Scientist: A phenylalanine stands out midway along a greasy helix of our target, UDP-N-acetylglucosamine--dolichyl-phosphate N-acetylglucosaminyltransferase.

The target sequence is: MAGKKIVIYIPTYNVAHTLPNVLDRIPPELKKRASELLVIDNASSDNTYLTAVQYKADKRLHNMHVIKNERNLGYGGSQKKAYQYAIDHGYDIIVMLHGDAQYAPEKVPLILKPLENDEADFVFGSRMAGNPLGGGMPLWRYFGNRVITFCQNLVLGLHLSEYHSGFRAFSCKALKKIPFQRCADDYHFDTDILIQFRLADMRIAEEPIPTHYGKESRSPTVLQTVNYTINIFIALFEYMVHRLGIRKVAKFDF

The starting minibinder is: EDEDEDEDEDEDKLVYGAFVYMFDTLFERMRNKLFEDIDEDDSSSLFNKILNNLGIDADKFFKMYYEYGSAKASFLFFFFLFKKLN

Predicted starting complex, target first:
């Protein structure tokens, strides 16, 4: 299965200490096979940008590009830039691999496979489908994730193991068919775009990936968790009022 | 819990406060999303029409809101949206 043009997108924000390890862990054959490694730095305040530039130079990675946003565009805002970049450059597949080592770079080939085989339009790595408790996930996070996912599945009519993974790959052909530029600029981008794929009746697949809760992991505060949960339910609310014709929701009107 | 380890009541108050905050905020944001581009005087009347279209008695809804706050109102509104969708 050859001929797919793949870009590996690595979003970064204050990850100078983890980024080289993430890049090292990308399988060497994938580094060669990928058309581009695209690091987009979201206006880091630490040495992340310079670390990425030095890594490219030290490893002589001619297919690596490092871009620094003029300001923090948000988690979703930086993704919009990356997905548009992939479309504009004629890529077939874009995969997002975070620079903070939260997700295993060794699993990128697993995430790519359903797209390369034209079996899915959107693939994500699911820690909830793996062994999250064996990987150190606290019980309250596990239970909370299960409850929220149940509600999302119920409203959306899907059977996903989670909705919150940042380890994602997309068909660029599919991305052209949805208004992802209208999605949220923050962390809720991930929910918005998934709902867009659902509304477009596109094929969503998931692959189990390992959970790693170590000392370099950062856990959200209770308030951050509550705010995130509120916005998940607001997205479901927006989906429902749009589907019922009560309000046209711009990000879902396509 | 990580700030105040003196009493179980402090932990319970934190959890309860988080739930109250969540539902109060959820109801306000849902209403704001419904009426984002609509004049404030018209939004009340439109909201009543939306409630009635969903099969929710507007008078009972607002009586519940005033008696029990936004939490029960949010749940009921969300539930009837879901029920109507299906």

What surrounds that residue?

Colleague: It is the target's Phe237, in a mostly hydrophobic stretch from Val222 to Leu244, followed by a loop bearing Ile246 and Arg247. The binder meets this surface mainly with its first and fourth helices. All structures and binding effects here are computed, not measured. Each trial is compared with the template, the best design so far.

Scientist: What happens with the binder's Leu26 to Ile and Leu76 to Ile?

Colleague: The pair is predicted to improve binding, and both enter the template. In the first helix, residue 26 keeps the target's Phe233 and trades Ile234 for Ile230. Residue 76 has no lasting target contact in either form. The branched isoleucine may fit this greasy patch better, but neither substitution is tested alone.

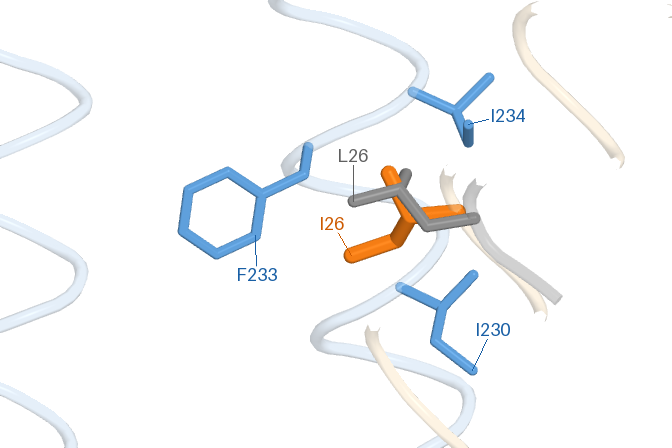
Leu26 to Ile beside the target's Ile230, Phe233 and Ile234, with the old side chain gray, the new one orange and target residues blue. Each close-up shows one of several predicted models, with close polar atoms joined by dashes; the discussion ignores those that don't recur across predictions.

Scientist: And Leu46 to Glu, in the second helix?

Colleague: It is predicted to be harmless, with no gain, so the template stands. The leucine makes no regular target contact, and the glutamate only grazes the target's Arg247 despite their opposite charges. The binder's Tyr21 also loses the target's Ile230.

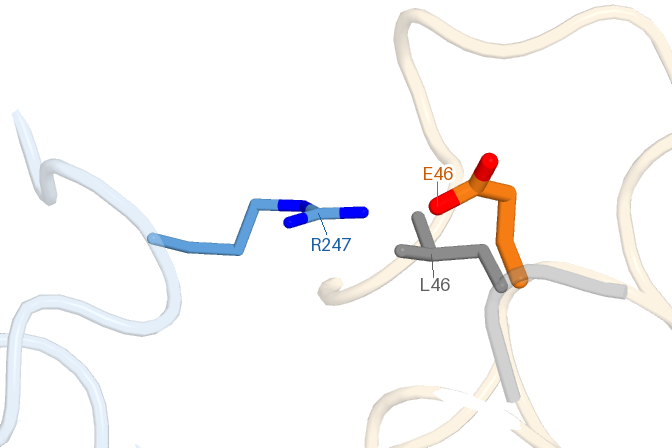
Leu46 to Glu near the target's Arg247.

Scientist: What about Arg31 to Met, in the first helix?

Colleague: This variant is predicted to bind more tightly and becomes the template. Neither side chain stays in touch with the target, so the contacts do not explain the gain.

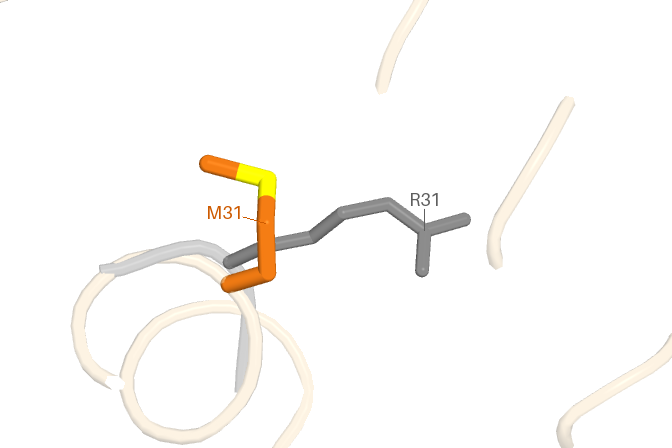
Arg31 to Met, with no target residue close enough to draw.

Scientist: How do Asp37 to Leu, in a loop, and Leu54 to Ile, in the second helix, fare?

Colleague: The predicted effect is strongly negative, and the variant cannot be placed reliably on the target. In the template, Asp37 has no persistent contact and Leu54 just brushes the target's Ile246. The substitutions might disturb the binder's own shape, though either could be responsible.

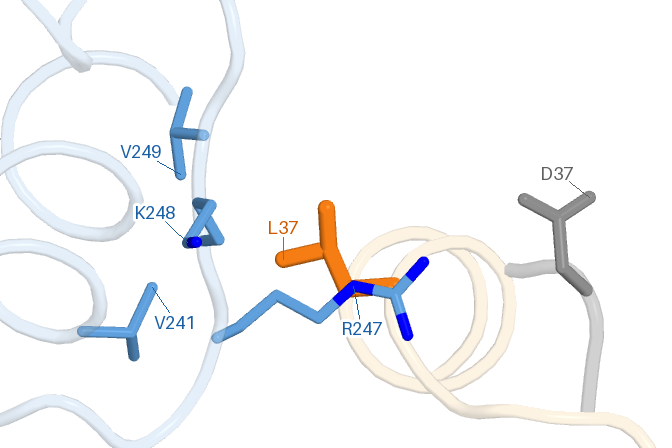
Asp37 to Leu, laid onto the earlier design's pose, near the target's Val241, Arg247, Lys248 and Val249.

Scientist: Take Met22 to Thr with Leu85 to Ile, near the binder's tail.

Colleague: Predicted binding is about unchanged, and neither is kept. The shorter threonine retains the target's Thr229 and Ile230 but loses Val226. Isoleucine, like leucine, lies against Met240, Arg243 and Leu244. Elsewhere, the binder's Phe23 gains Phe233, while its Arg29 loses a hydrogen bond to Asn231.

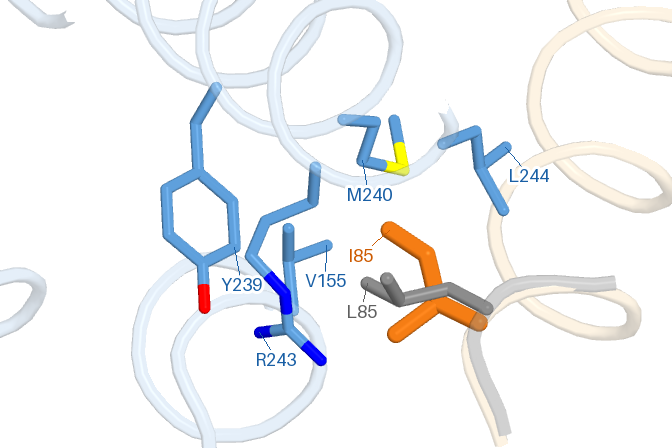
Leu85 to Ile among the target's Val155, Tyr239, Met240, Arg243 and Leu244.

Scientist: What of Glu36 to Gln with Leu85 to Glu?

Colleague: That is expected to be a much weaker binder, with an uncertain placement, and it is dropped. The template's Glu36, in a loop, has a backbone hydrogen bond with the target's Arg247, which glutamine could in principle keep. A charge against Met240 and Leu244 is the likelier problem, since greasy isoleucine is tolerated at 85, but this is an inference.

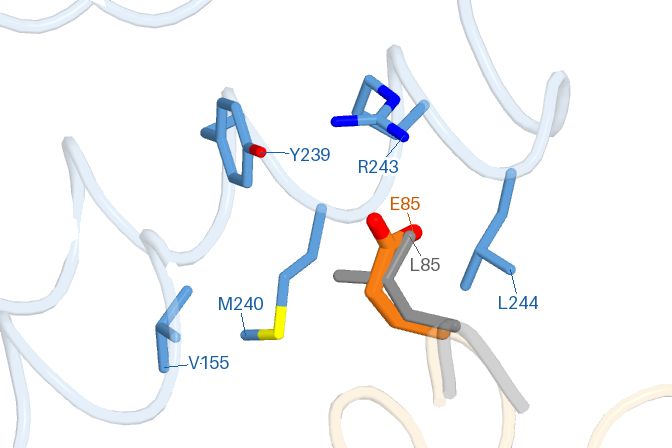
Leu85 to Glu among the target's Val155, Tyr239, Met240, Arg243 and Leu244.

Scientist: How about Lys33 to Trp in the first helix and Phe78 to Leu in the fourth?

Colleague: The predicted effect is neutral, so the template stays. Tryptophan gives up lysine's salt bridge with the target's Glu238 but spreads over Phe237, Glu238, Val241, Arg247 and Val249, and makes a backbone hydrogen bond with Arg247. Leucine at 78 keeps Phe237 while losing Phe233, Leu236 and Met240. The binder's Glu36 also loses its hydrogen bond, and its Leu81 loses Val241. Gains and losses may cancel.

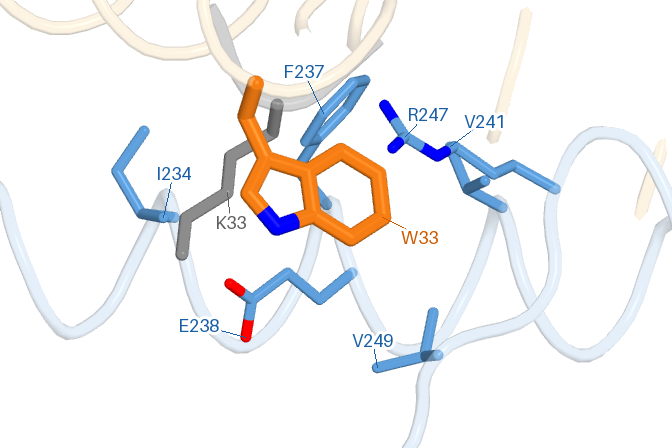
Lys33 to Trp near the target's Phe237, Glu238, Val241, Arg247 and Val249.

Scientist: And Met22 to Leu with Ile26 to Val?

Colleague: They are predicted to be harmless but no help, and are left out. Leucine keeps methionine's partners on the target, Val226, Thr229 and Ile230, and adds Phe233, which the binder's Phe23 also reaches. Valine still meets Ile230 and Phe233. This patch seems to accept several aliphatic shapes.

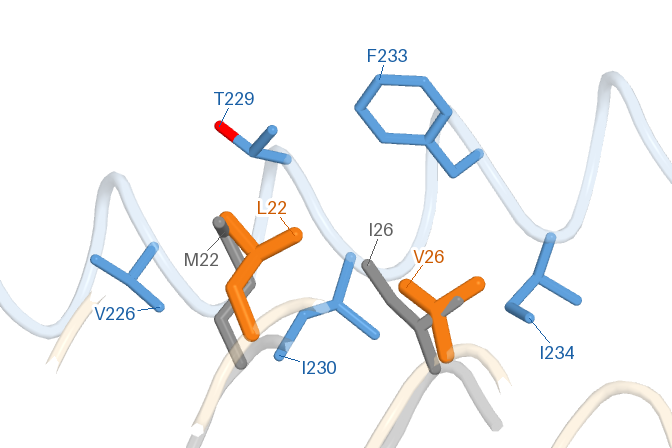
Met22 to Leu and Ile26 to Val beside the target's Val226, Thr229, Ile230, Phe233 and Ile234.

Scientist: What comes of Glu36 to Lys with Phe78 to Met?

Colleague: Together they are predicted to be helpful, and both are carried forward. Lysine keeps the backbone hydrogen bond with the target's Arg247 despite the charge reversal. Methionine loses Leu236 but holds Phe233, Phe237 and Met240, and the binder's Leu85 gains Tyr239. A long, flexible side chain may span this surface better than leucine, although the credit cannot be divided between the substitutions.

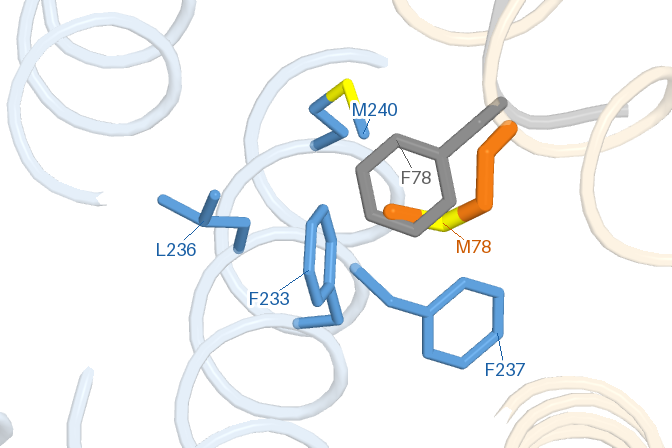
Phe78 to Met against the target's Phe233, Leu236, Phe237 and Met240.

Scientist: Consider Thr25 to Gly in the first helix and Ile50 to Val in the second.

Colleague: They are predicted to impair binding severely and are set aside. Glycine loses threonine's contact with the target's Ile230, while valine still reaches Ile246. The binder's Arg29 loses its bond to Asn231, and new contacts from Ile38 to Arg247 and Leu81 to Leu244 do not compensate. Glycine may also loosen the helix, but the smaller valine could share the blame.

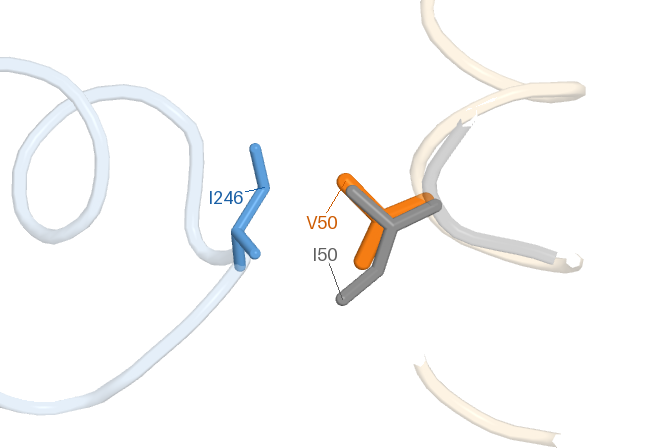
Ile50 to Val beside the target's Ile246.

Scientist: What about Lys33 to Phe, Leu46 to Glu and Asn53 to Met together?

Colleague: This is expected to be a stronger binder, and it becomes the template. Phenylalanine exchanges lysine's Ile234 contact and Glu238 salt bridge for the target's Phe237, Arg247 and Val249. Glu46 now forms a salt bridge with Arg247, and Met53 reaches Ile246, which asparagine does not. The binder's Lys36 loses its backbone bond, and its Phe77 loses Phe237. Glu46 alone makes no predicted difference in the earlier template, so the three may cooperate around the target's loop.

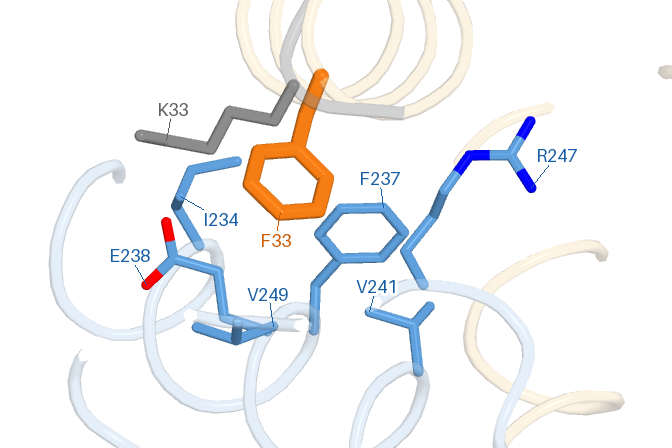
Lys33 to Phe near the target's Ile234, Phe237, Glu238, Arg247 and Val249.

Scientist: How do Phe19 to Leu, Val20 to Ile and Phe62 to Tyr compare?

Colleague: Their predicted effect is negligible, and the template holds. These positions in the first and third helices make no sustained target contact before or after. The binder's Phe33 picks up the target's Glu238 without evident benefit.

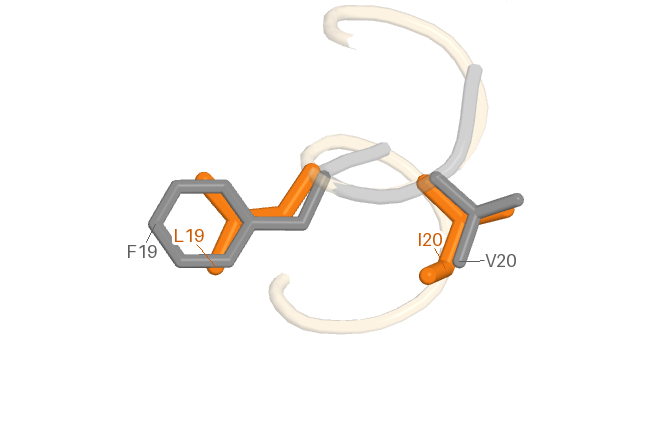
Phe19 to Leu and Val20 to Ile, with no target residue close enough to draw.

Scientist: And Arg29 to Gly on its own?

Colleague: It is predicted to be harmful, so arginine stays. Arginine hydrogen-bonds to the target's Asn231 and rests against Ile234, whereas glycine only skims Ile234. The binder's Phe33 gains Glu238 and its Phe77 regains Phe237, to no avail. An earlier trial loses that hydrogen bond without predicted harm, so reduced packing or a floppier helix probably contributes.

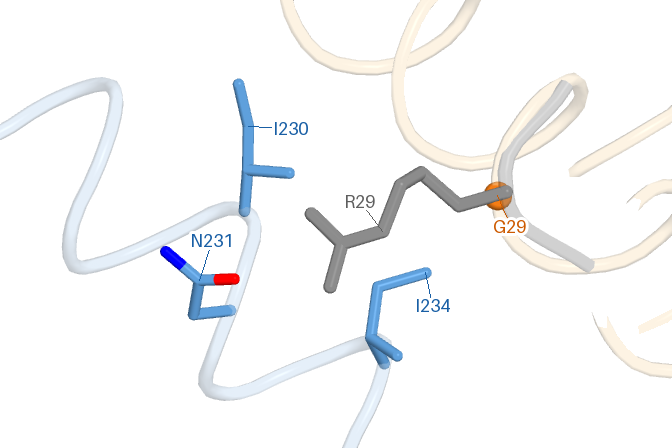
Arg29 to Gly near the target's Ile230, Asn231 and Ile234.

Scientist: What happens with Tyr21 to Leu, Arg29 to Thr and Leu81 to Ile?

Colleague: The variant is predicted to bind far more weakly, has no dependable modelled position, and is discarded. In the template, Tyr21 covers the target's Val226, Arg29 engages Asn231 and Ile234, and Leu81, in the fourth helix, meets Phe237, Met240 and Val241. Altering contacts along so much of the interface may be too disruptive, but no single culprit emerges.

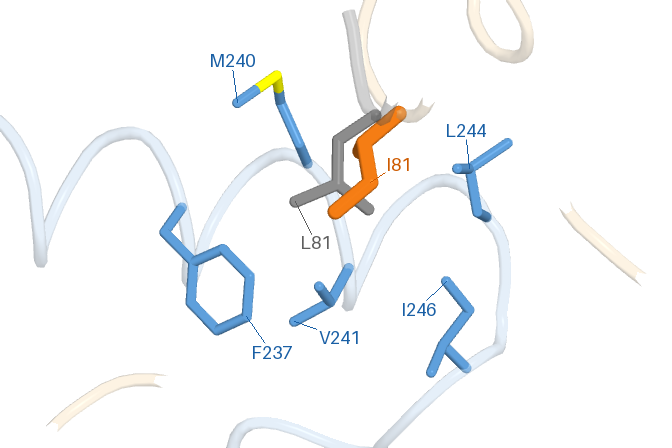
Leu81 to Ile near the target's Phe237, Met240, Val241, Leu244 and Ile246.

Scientist: What of Val15 to Leu, in the first helix?

Colleague: It is predicted to leave binding much as it is, and is not adopted. Neither residue holds a contact with the target.

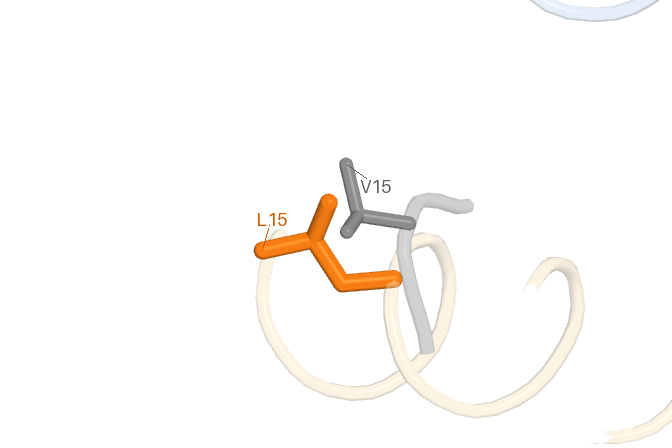
Val15 to Leu, with no target residue close enough to draw.

Scientist: Take Ala18 to Lys, Leu81 to Val and Phe82 to Tyr.

Colleague: These are predicted to be very harmful and are not kept. Alanine lightly touches the target's Val222 and Val226, while lysine leans on Val222. Valine at 81 retains Met240 but loses Phe237 and Val241. Tyrosine keeps phenylalanine's Leu154 and Val155 and adds Met240, and the binder's Phe33, Phe77 and Leu85 also gain contacts. Lost reach at 81, or polar groups on greasy surfaces, could explain the drop.

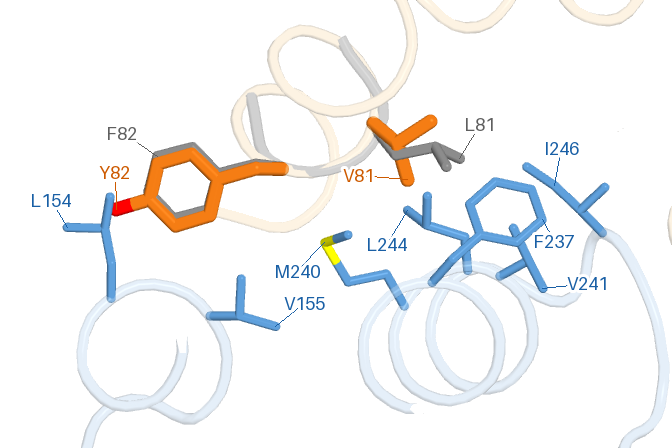
Leu81 to Val and Phe82 to Tyr near the target's Leu154, Val155, Phe237, Met240 and Val241.

Scientist: And Ala18 to Tyr with Lys84 to Tyr?

Colleague: The predicted effect is negative, so the template remains. Tyr18 sits more fully against the target's Val222 and Val226, Tyr84 keeps lysine's contact with Leu244, and the binder's Phe33 gains Glu238. The contacts offer no clear explanation, though both variants that enlarge residue 18 do worse.

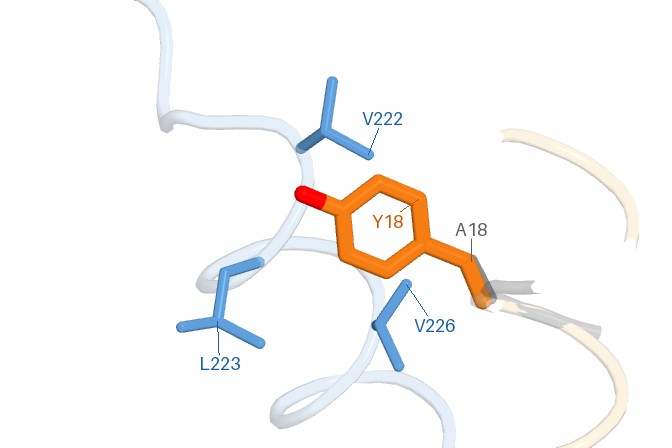
Ala18 to Tyr beside the target's Val222, Leu223 and Val226.

Scientist: Which design comes out best overall?

Colleague: The template carrying Ile26, Met31, Phe33, Lys36, Glu46, Met53, Ile76 and Met78. It is predicted to bind far more tightly than the start, with a confidently modelled interface.

Its sequence is: EDEDEDEDEDEDKLVYGAFVYMFDTIFERMMNFLFKDIDEDDSSSEFNKILNMLGIDADKFFKMYYEYGSAKASFIFMFFLFKKLN

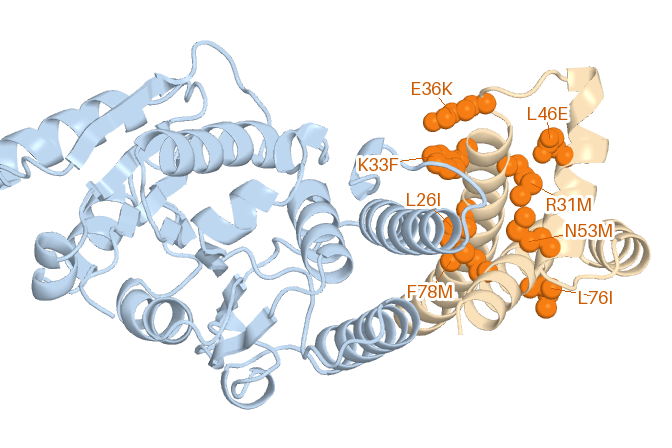
The final complex, with the target pale blue, the binder pale orange and side chains that differ from the start as orange spheres.

Scientist: So what does this target want from a binder?

Colleague: The predictions favor a long hydrophobic face. The binder's Tyr21, Met22, Thr25 and Ile26 cover the target's Val226 to Phe233, with some freedom of shape at 22 and 26. Met30, Phe33, Leu34, Met78 and Leu81 surround Phe237. Phe82 meets Leu154 and Val155, and position 85 suits leucine or isoleucine beside Leu244.

At the target's loop, the favored combination is an aromatic ring at 33, greasy residues at 50 and 53 against Ile246, and glutamate at 46 pairing with Arg247. Arginine at 29 supplies both packing and a hydrogen bond.

The predictions argue against glycine in the first helix's binding face, most clearly at 29. More tentatively, since these come with other substitutions, they disfavor a charge at 85, bulk at 18, and swapping Leu81 for valine or isoleucine.